Interviewer: How does a small protein grip a site that mixes exposed strand backbone, greasy side chains and charged arginines? The target is a pentapeptide repeat-containing protein from Gammaproteobacteria.

Target sequence: MHDDADSRLVELLCQGRVAAFNEARAGMEAPSIRGADLCAADLRELDARNLDMRDCHLRRADLRGLDLSTARLEGCSLAEARVSGALFPADFSAEELNLSLSHGTRLRRR

Starting binder, a 69-residue minibinder: NNAFEYIAVPSKAGVMIMPDVDLLKPEEAEKEFIVVLNEFKKLSKEEKKEFLKSFREVIKEKLKELEEQ

Computed backbone of the complex, before any changes:
């Protein structure tokens, strides 16, 4: 099902407008940007609470300091992403995360 | 064995990512660690304890790897 609110959210992130994204999603319980191409995007300060980010392309994206613990990240690829201080969901292993960060494999939950 | 650019520190709250200083220039390492310190400061007392216990185990594993080289 098409959701105009979710399409707007993706557009905001592709434009580098993280603060506007955070305002637009504020009332949404489970916003989705599934499948978005966010390669090289600066996503610092993103409000990722309950965000469906499955299948996103995050190569070289800047995710430093993000709380991703409640986001859905299955299928994301993270090669060369900046991730210092980020908090990932507990249901991904350190090994799976390291493999995606170094080789760009798509994330799988345990 | 590939050298990892990052160290993953698992906990019940999530997996926190730390830079691997062996792979970074000193200026770069400083900037990355400032981010980690800022996030660590946001943790509750109990979350800090859990993180530190988990980090100790990761350090033990790293030391074991170095001793086997």
């Amino acid at each position: 099902m098409h959701d105009d609110a979710d399409s707007r959210l993706v557009e905001l992130l592709c434009q580098g407008r993280v603060a506007a994204f955070n305002e637009a999603r504020a009332g949404m319980e489970a916003p989705s940007i599934r499948g978005a191409d966010l390669c090289a995007a600066d996503l610092r300060e993103l409000d990722a609470r309950n965000l469906d980010m499955r299948d996103c392309h995050l190569r070289r994206a800047d995710l430093r300091g993000l709380d991703l613990s409640t986001a859905r990240l299955e299928g994301c690829s993270l090669a060369e992403a900046r991730v210092s201080g980020a908090l990932f969901p507990a249901d991904f292993s350190a090994e799976e995360l390291n493999l995606s960060l170094s080789h760009g494999t798509r994330l799988r939950r345990r | 064995n590939n050298a990892f650019e990052y160290i993953a520190v698992p906990s019940k709250a999530g997996v926190m990512i730390m830079p691997d200083v062996d792979l970074l220039k000193p200026e770069e390492a400083e900037k990355e660690f400032i981010v980690v310190l800022n996030e660590f400061k946001k943790l509750s007392k109990e979350e800090k304890k859990e993180f530190l216990k988990s980090f100790r185990e990761v350090i033990k594993e790293k030391l074991k790897e170095l001793e086997e080289q």

Designer: It has to match each kind of surface with suitable chemistry. Every structure and outcome here is a computer prediction, not a measurement. Replaced residues are always the binder's, and the partners they touch are the target's.

Interviewer: Take Tyr6 to Trp, Ala8 to Gln and Lys12 to Glu. Tyr6 hydrogen-bonds to the backbone of Ala81 and Val83 and rests against Val83, Ser84 and Leu101. Ala8 meets Ala94, and Lys12 grazes Ala90.

Designer: This step is predicted to weaken binding greatly, with no reliable bound arrangement. Larger side chains may crowd the first strand, but the causes can't be separated.

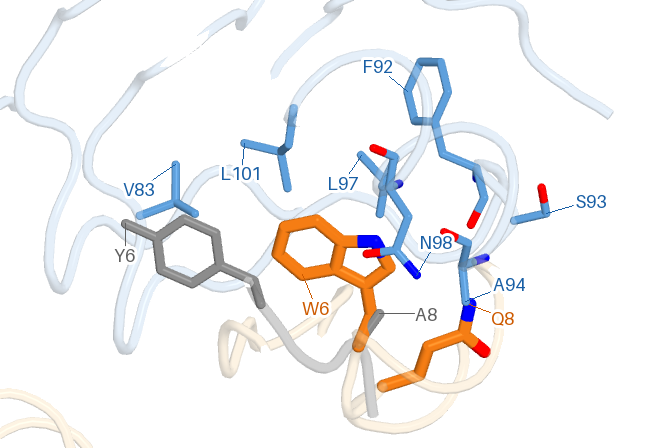
Tyr6 to Trp and Ala8 to Gln, overlaid on the earlier pose near Val83, Ala94 and Leu101, with old side chains gray, new ones orange and target residues blue. Dashes in these pictures mark polar contacts in a single prediction; only those that persist from model to model count as bonds in the text.

Interviewer: What about Phe4 to Leu, Met16 to Ile and Glu32 to Val? Phe4 brushes Ser102, and Met16 brushes Ala86 and Leu87. Glu32 forms salt bridges with Arg64 and Arg82 and hydrogen-bonds to Ser84.

Designer: Expected affinity falls sharply, and the model can't place the binder confidently. Valine cannot pair with arginines, which may contribute.

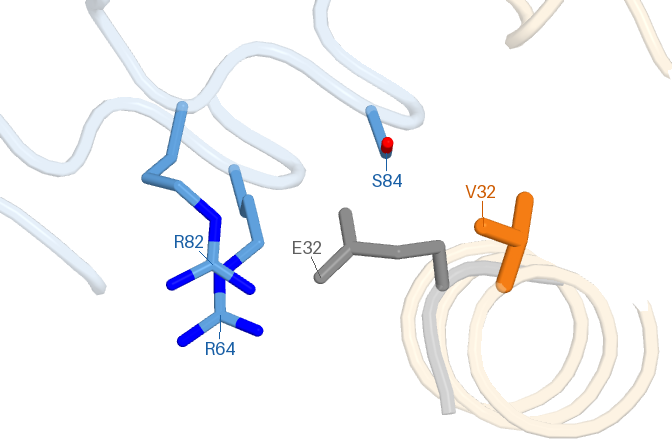
Glu32 to Val beside target Arg64, Arg82 and Ser84.

Interviewer: And Pro19 to Gln alone? That second-strand proline only skims Ser84.

Designer: It is predicted to weaken binding severely, leaving no trustworthy complex. So light a contact doesn't explain that; perhaps the ring holds the backbone in shape.

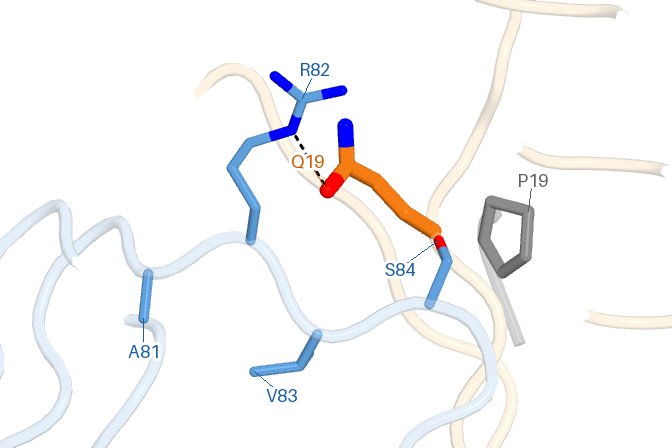
Pro19 to Gln near target Arg82, Val83 and Ser84.

Interviewer: Next are Tyr6 to Arg, Ala8 to Asn and Ala13 to Ile. Tyr6 lies against Val83, Ala8 against Ala94, and Ala13 just reaches Ser69 and Leu87.

Designer: Together they are expected to reduce affinity. Asn8 hydrogen-bonds to the Ala94 backbone and Ile13 leans on Leu87, but Arg6 only grazes Asn98 and Leu101. Its charge may suit that partly greasy patch poorly.

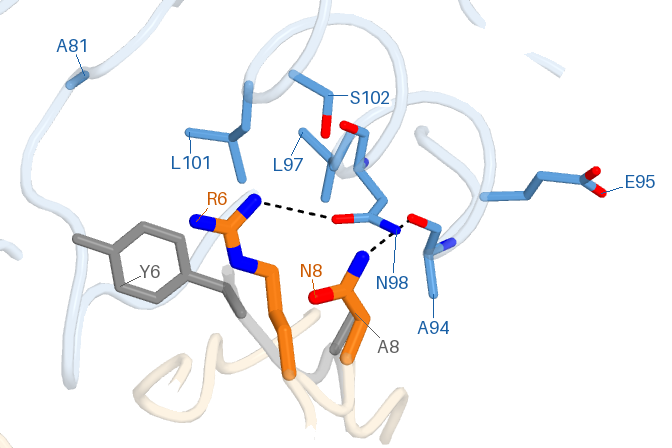
Tyr6 to Arg and Ala8 to Asn near target Ala94, Asn98 and Leu101.

Interviewer: Consider Tyr6 to Leu, Val15 to Asp and Ile17 to Val. Besides Tyr6's contacts, Val15 touches Leu97 and pairs backbones with Phe88. Ile17 touches Val83 and Phe88 and pairs with Gly85 and Ala86.

Designer: Predicted binding is far weaker, without a dependable pose. Adding charge and removing carbon plausibly spoils this hydrophobic cluster.

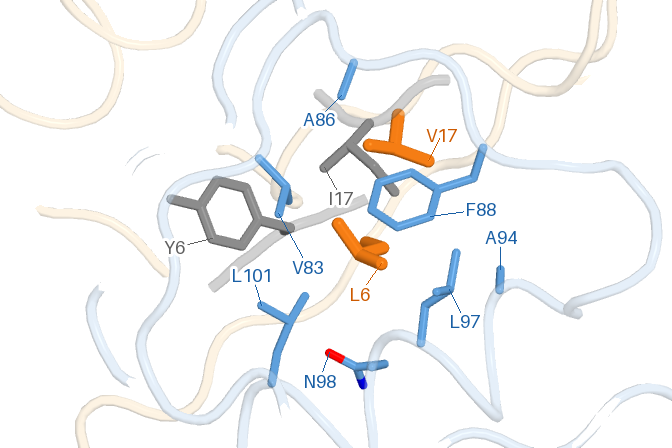
Ile17 to Val and Tyr6 to Leu near target Val83, Phe88 and Leu101.

Interviewer: What of Met16 to Glu, given its light contact with Ala86 and Leu87?

Designer: That is expected to reduce affinity greatly, and no convincing complex emerges. A carboxylate may be unwelcome beside Leu87, in the middle of the pairing strand.

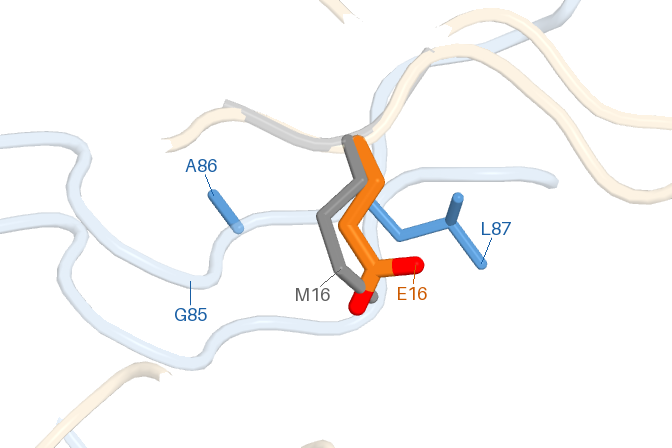
Met16 to Glu beside target Gly85, Ala86 and Leu87.

Interviewer: Now Tyr6 to Leu, Val15 to Ile and Val35 to Lys. The first two touch Val83 and Leu97 respectively, while Val35, in the first helix, touches Arg64.

Designer: The prediction is much weaker binding, with the placement uncertain. Lysine could repel Arg64, though it isn't tested alone.

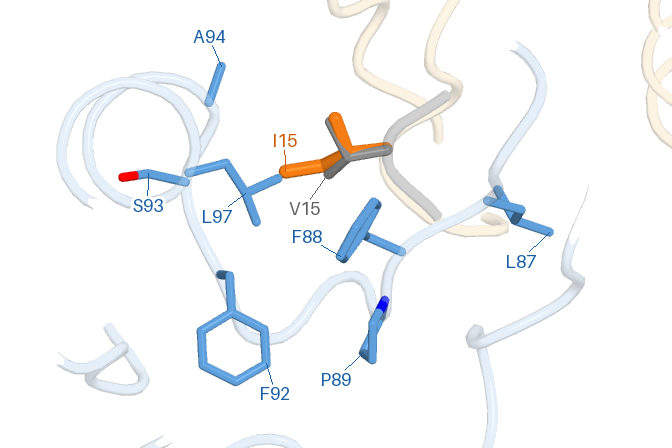
Val15 to Ile near target Phe88 and Leu97.

Interviewer: And Asn2 to Asp, Val15 to Ile and Glu32 to Leu? Asn2 has no lasting partner, Val15 meets Leu97, and Glu32 bridges the arginines.

Designer: Expected affinity drops steeply, again with no credible pose. Losing the acid is one plausible cause.

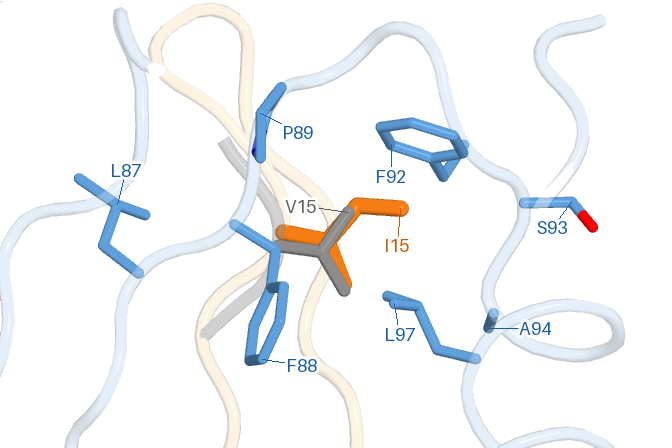
Val15 to Ile among target Phe88, Phe92 and Leu97.

Interviewer: How about Ala8 to Lys, Lys12 to Gln and Pro19 to Asp? Ala8 contacts Ala94; the others skim Ala90 and Ser84 respectively.

Designer: They are predicted to weaken binding greatly, and the binder finds no clear placement. Removing Pro19 might suffice, as it does with glutamine.

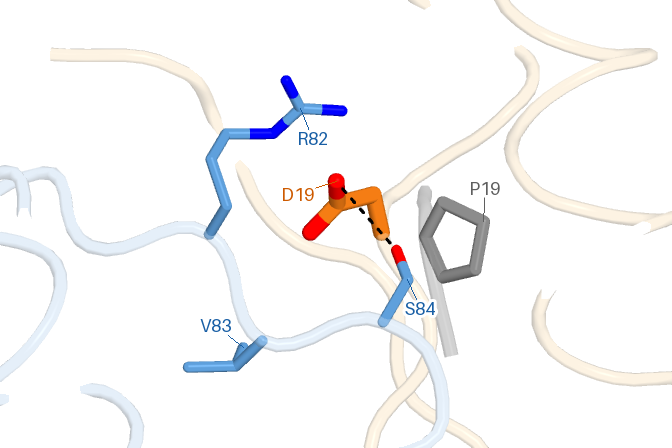
Pro19 to Asp near target Arg82, Val83 and Ser84.

Interviewer: What does Tyr6 to Gln do alone, where the ring lies against Val83, Ser84 and Leu101?

Designer: Predicted binding is about unchanged, so the starting design stays. Gln6 trades those contacts for a backbone hydrogen bond with Asn98. Binder Met16 gains Gly85 and Pro19 settles against Ser84, while Val36 loses Ser84. The ring seems dispensable.

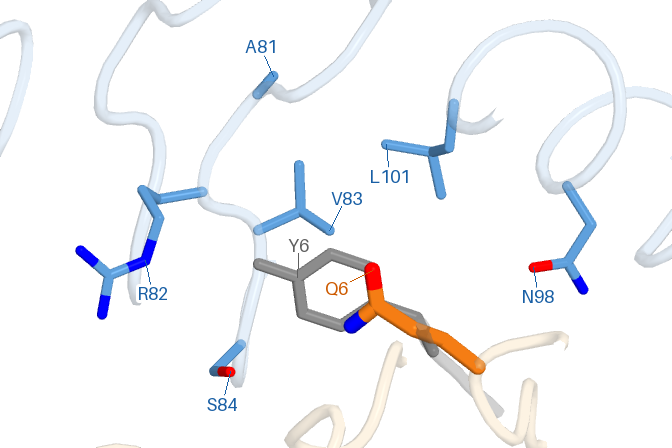
Tyr6 to Gln near target Val83, Asn98 and Leu101.

Interviewer: And Ala8 to Pro, opposite Ala94?

Designer: This is predicted to strengthen binding and becomes the best design so far. Pro8 keeps Ala94 and adds Asn98. Its compact ring probably fits against the target helix while stiffening the binder's backbone.

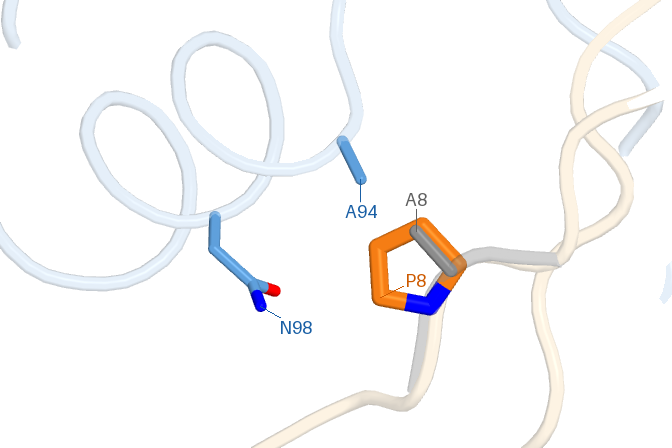
Ala8 to Pro against target Ala94 and Asn98.

Interviewer: Then come Glu32 to Asp, Val35 to Phe and Glu39 to Met. Glu32 holds the arginines, Val35 touches Arg64, and Glu39 lies against Gly65 and Gly85.

Designer: The set is expected to enhance affinity greatly, and all three carry forward. Asp32 keeps both salt bridges and the Ser84 hydrogen bond. Phe35 spreads over Arg44, Arg64 and Gly65, Met39 reaches Asp67 and Leu87, and binder Val36 shifts from Ser84 to Gly85. Aromatic rings stack well on arginine, and methionine avoids placing an acid near Asp67, but credit can't be divided.

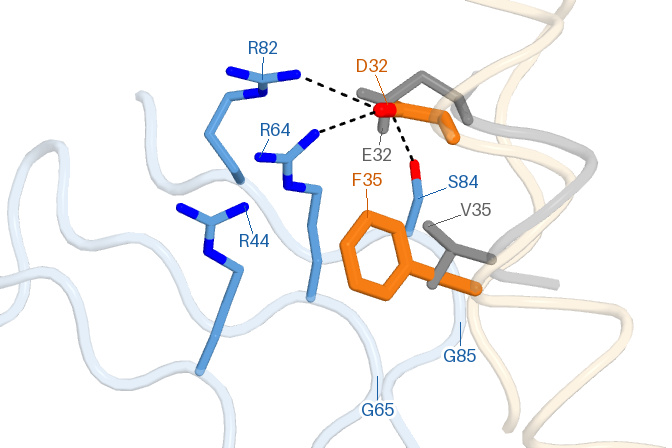
Glu32 to Asp and Val35 to Phe near target Arg44, Arg64 and Arg82.

Interviewer: What follows from Pro8 to Ala, Asp32 to Glu and Met39 to Gly? These hold Ala94 and Asn98, the arginines, and Asp67 and Leu87, respectively.

Designer: Binding is predicted to weaken substantially. Glu32 keeps the salt bridges, but Ala8 loses Asn98, Gly39 merely grazes Gly85, and binder Phe35 loses Gly65. Despite new contacts from binder Met16 and Lys42, the lost packing probably dominates, and glycine may loosen the helix.

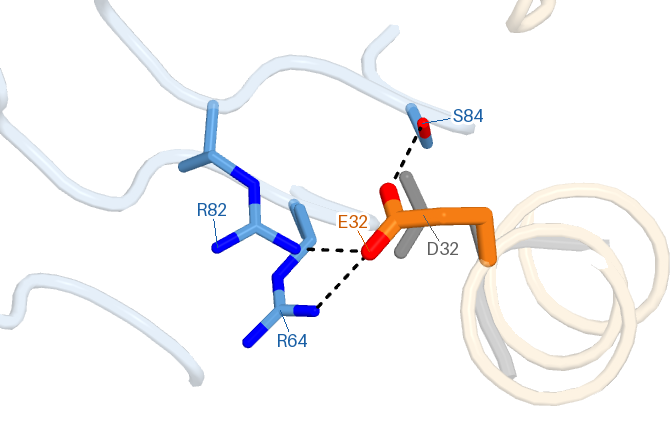
Asp32 to Glu beside target Arg64, Arg82 and Ser84.

Interviewer: And Phe4 to Asn? That loop residue now rests on Asn98.

Designer: Expected affinity hardly moves, so Phe4 stays. Asn4 touches Asn98 too, suggesting that the ring adds little.

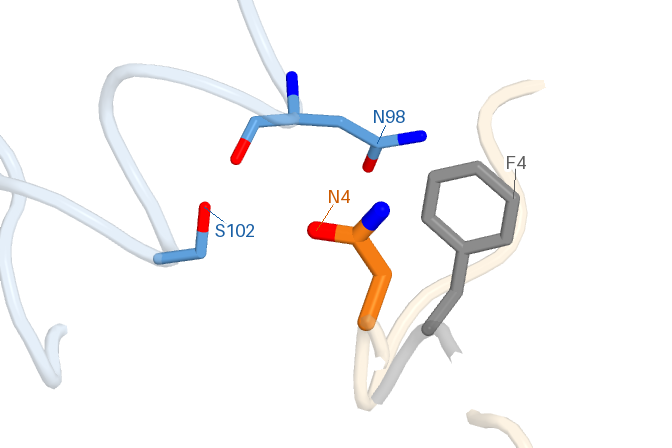
Phe4 to Asn near target Asn98 and Ser102.

Interviewer: Take Pro8 to Leu, Val15 to Ile and Met39 to Phe. Pro8 contacts Ala94 and Asn98, Val15 contacts Leu97, and Met39 contacts Asp67 and Leu87.

Designer: A large loss of affinity is predicted. Leu8 swaps Asn98 for Leu97, Ile15 adds Ser93, Phe39 keeps only Leu87, and binder Tyr6 loses Leu101. Extra bulk may disturb the fit.

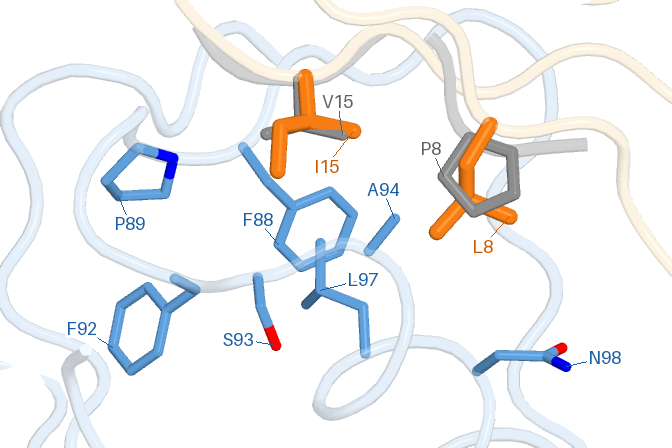
Val15 to Ile and Pro8 to Leu near target Ser93, Ala94 and Leu97.

Interviewer: What about Ser11 to Tyr, Val15 to Leu and Ile17 to Trp? Ser11 skims Ala90, Val15 touches Leu97, and Ile17 touches Val83 and Phe88.

Designer: They are expected to reduce affinity sharply. Tyr11 finds Leu87, Leu15 moves to Ala94, and Trp17 adds Leu97, Asn98 and Leu101. However, binder Tyr6 loses Leu101 and its Val83 hydrogen bond, and Pro8 loses Asn98. Tryptophan may be displacing its neighbors.

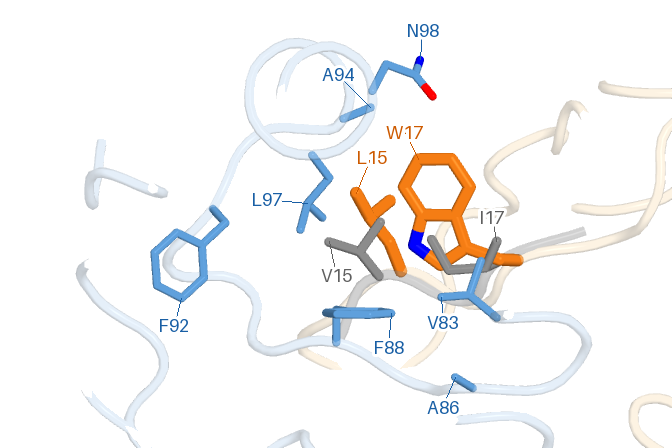
Ile17 to Trp and Val15 to Leu near target Val83, Phe88 and Leu97.

Interviewer: Now Phe4 to Asn, Leu24 to Met and Ile59 to Met. Only Phe4 has a steady partner, Asn98.

Designer: This step is predicted to strengthen binding, giving a new best design so far. Met24 just brushes Ser84, while Asn4 and Met59 make no persistent contact, so the interface doesn't explain the gain.

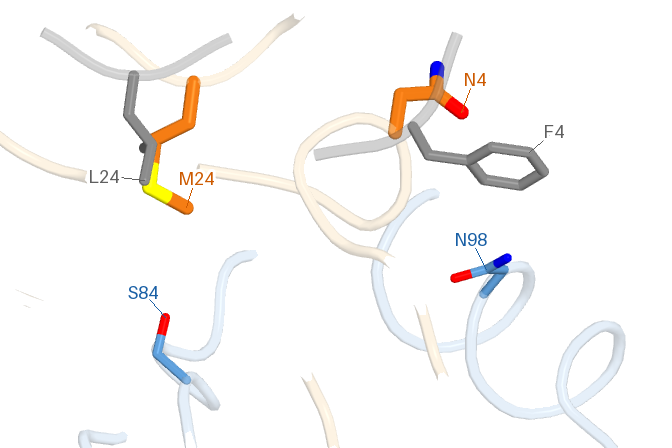
Phe4 to Asn and Leu24 to Met with target Ser84 and Asn98.

Interviewer: And Lys12 to Ser, Val15 to Ile and Asp32 to Tyr? Lys12 grazes Ala90, Val15 meets Leu97, and Asp32 binds both arginines and Ser84.

Designer: Predicted binding weakens greatly. Ser12 still grazes Ala90 and Ile15 adds Phe92 and Ser93, but Tyr32 only rests on Ser84, and binder Val36 loses Gly85. The missing salt bridges are a likely cause.

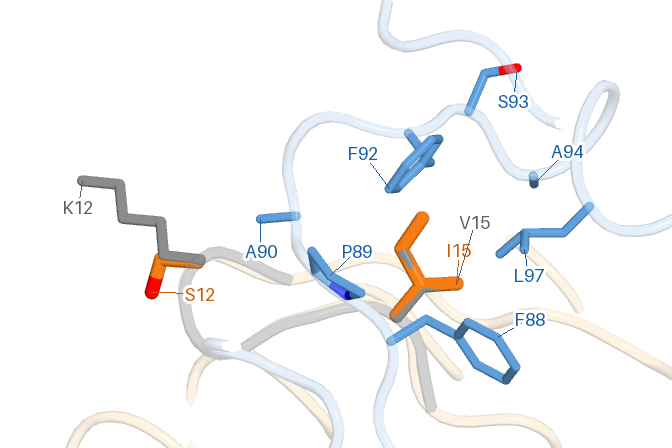
Val15 to Ile and Lys12 to Ser near target Ala90, Phe92 and Leu97.

Interviewer: Which design comes out best, and what does this target want?

Designer: The one with Asn4, Pro8, Met24, Asp32, Phe35, Met39 and Met59. Its interface is modelled confidently, and it is predicted to bind far more strongly than the start.

Final sequence: NNANEYIPVPSKAGVMIMPDVDLMKPEEAEKDFIFVLNMFKKLSKEEKKEFLKSFREVMKEKLKELEEQ

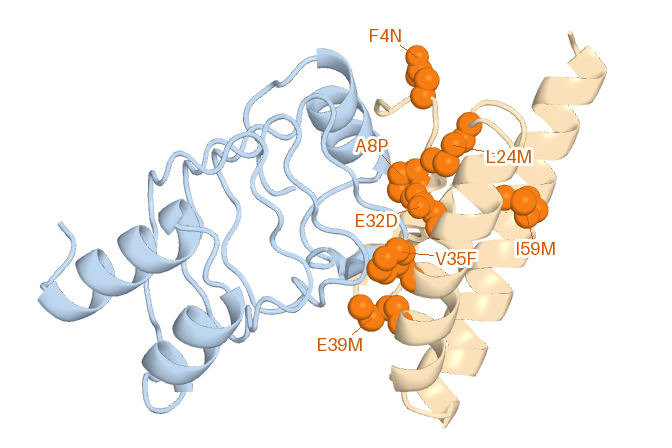
The final complex, with the target pale blue, the binder pale orange and changed side chains as orange spheres.

Designer: The predictions favor a binder strand pairing with target Gly85, Ala86 and Phe88, with modest hydrophobic side chains, Val15 and Ile17, against Leu97, Val83 and Phe88. They favor proline at binder positions 8 and 19, while position 6 accepts tyrosine or glutamine. On the binder's helix, they favor an acid at 32 for target Arg64 and Arg82, an aromatic at 35 over Arg44 and Arg64, and methionine at 39 reaching Leu87. They disfavor glutamate at 16 and losing Pro19. Enlarging 15 or 17 and removing the acid at 32 also look unfavorable, though those replacements only appear alongside others.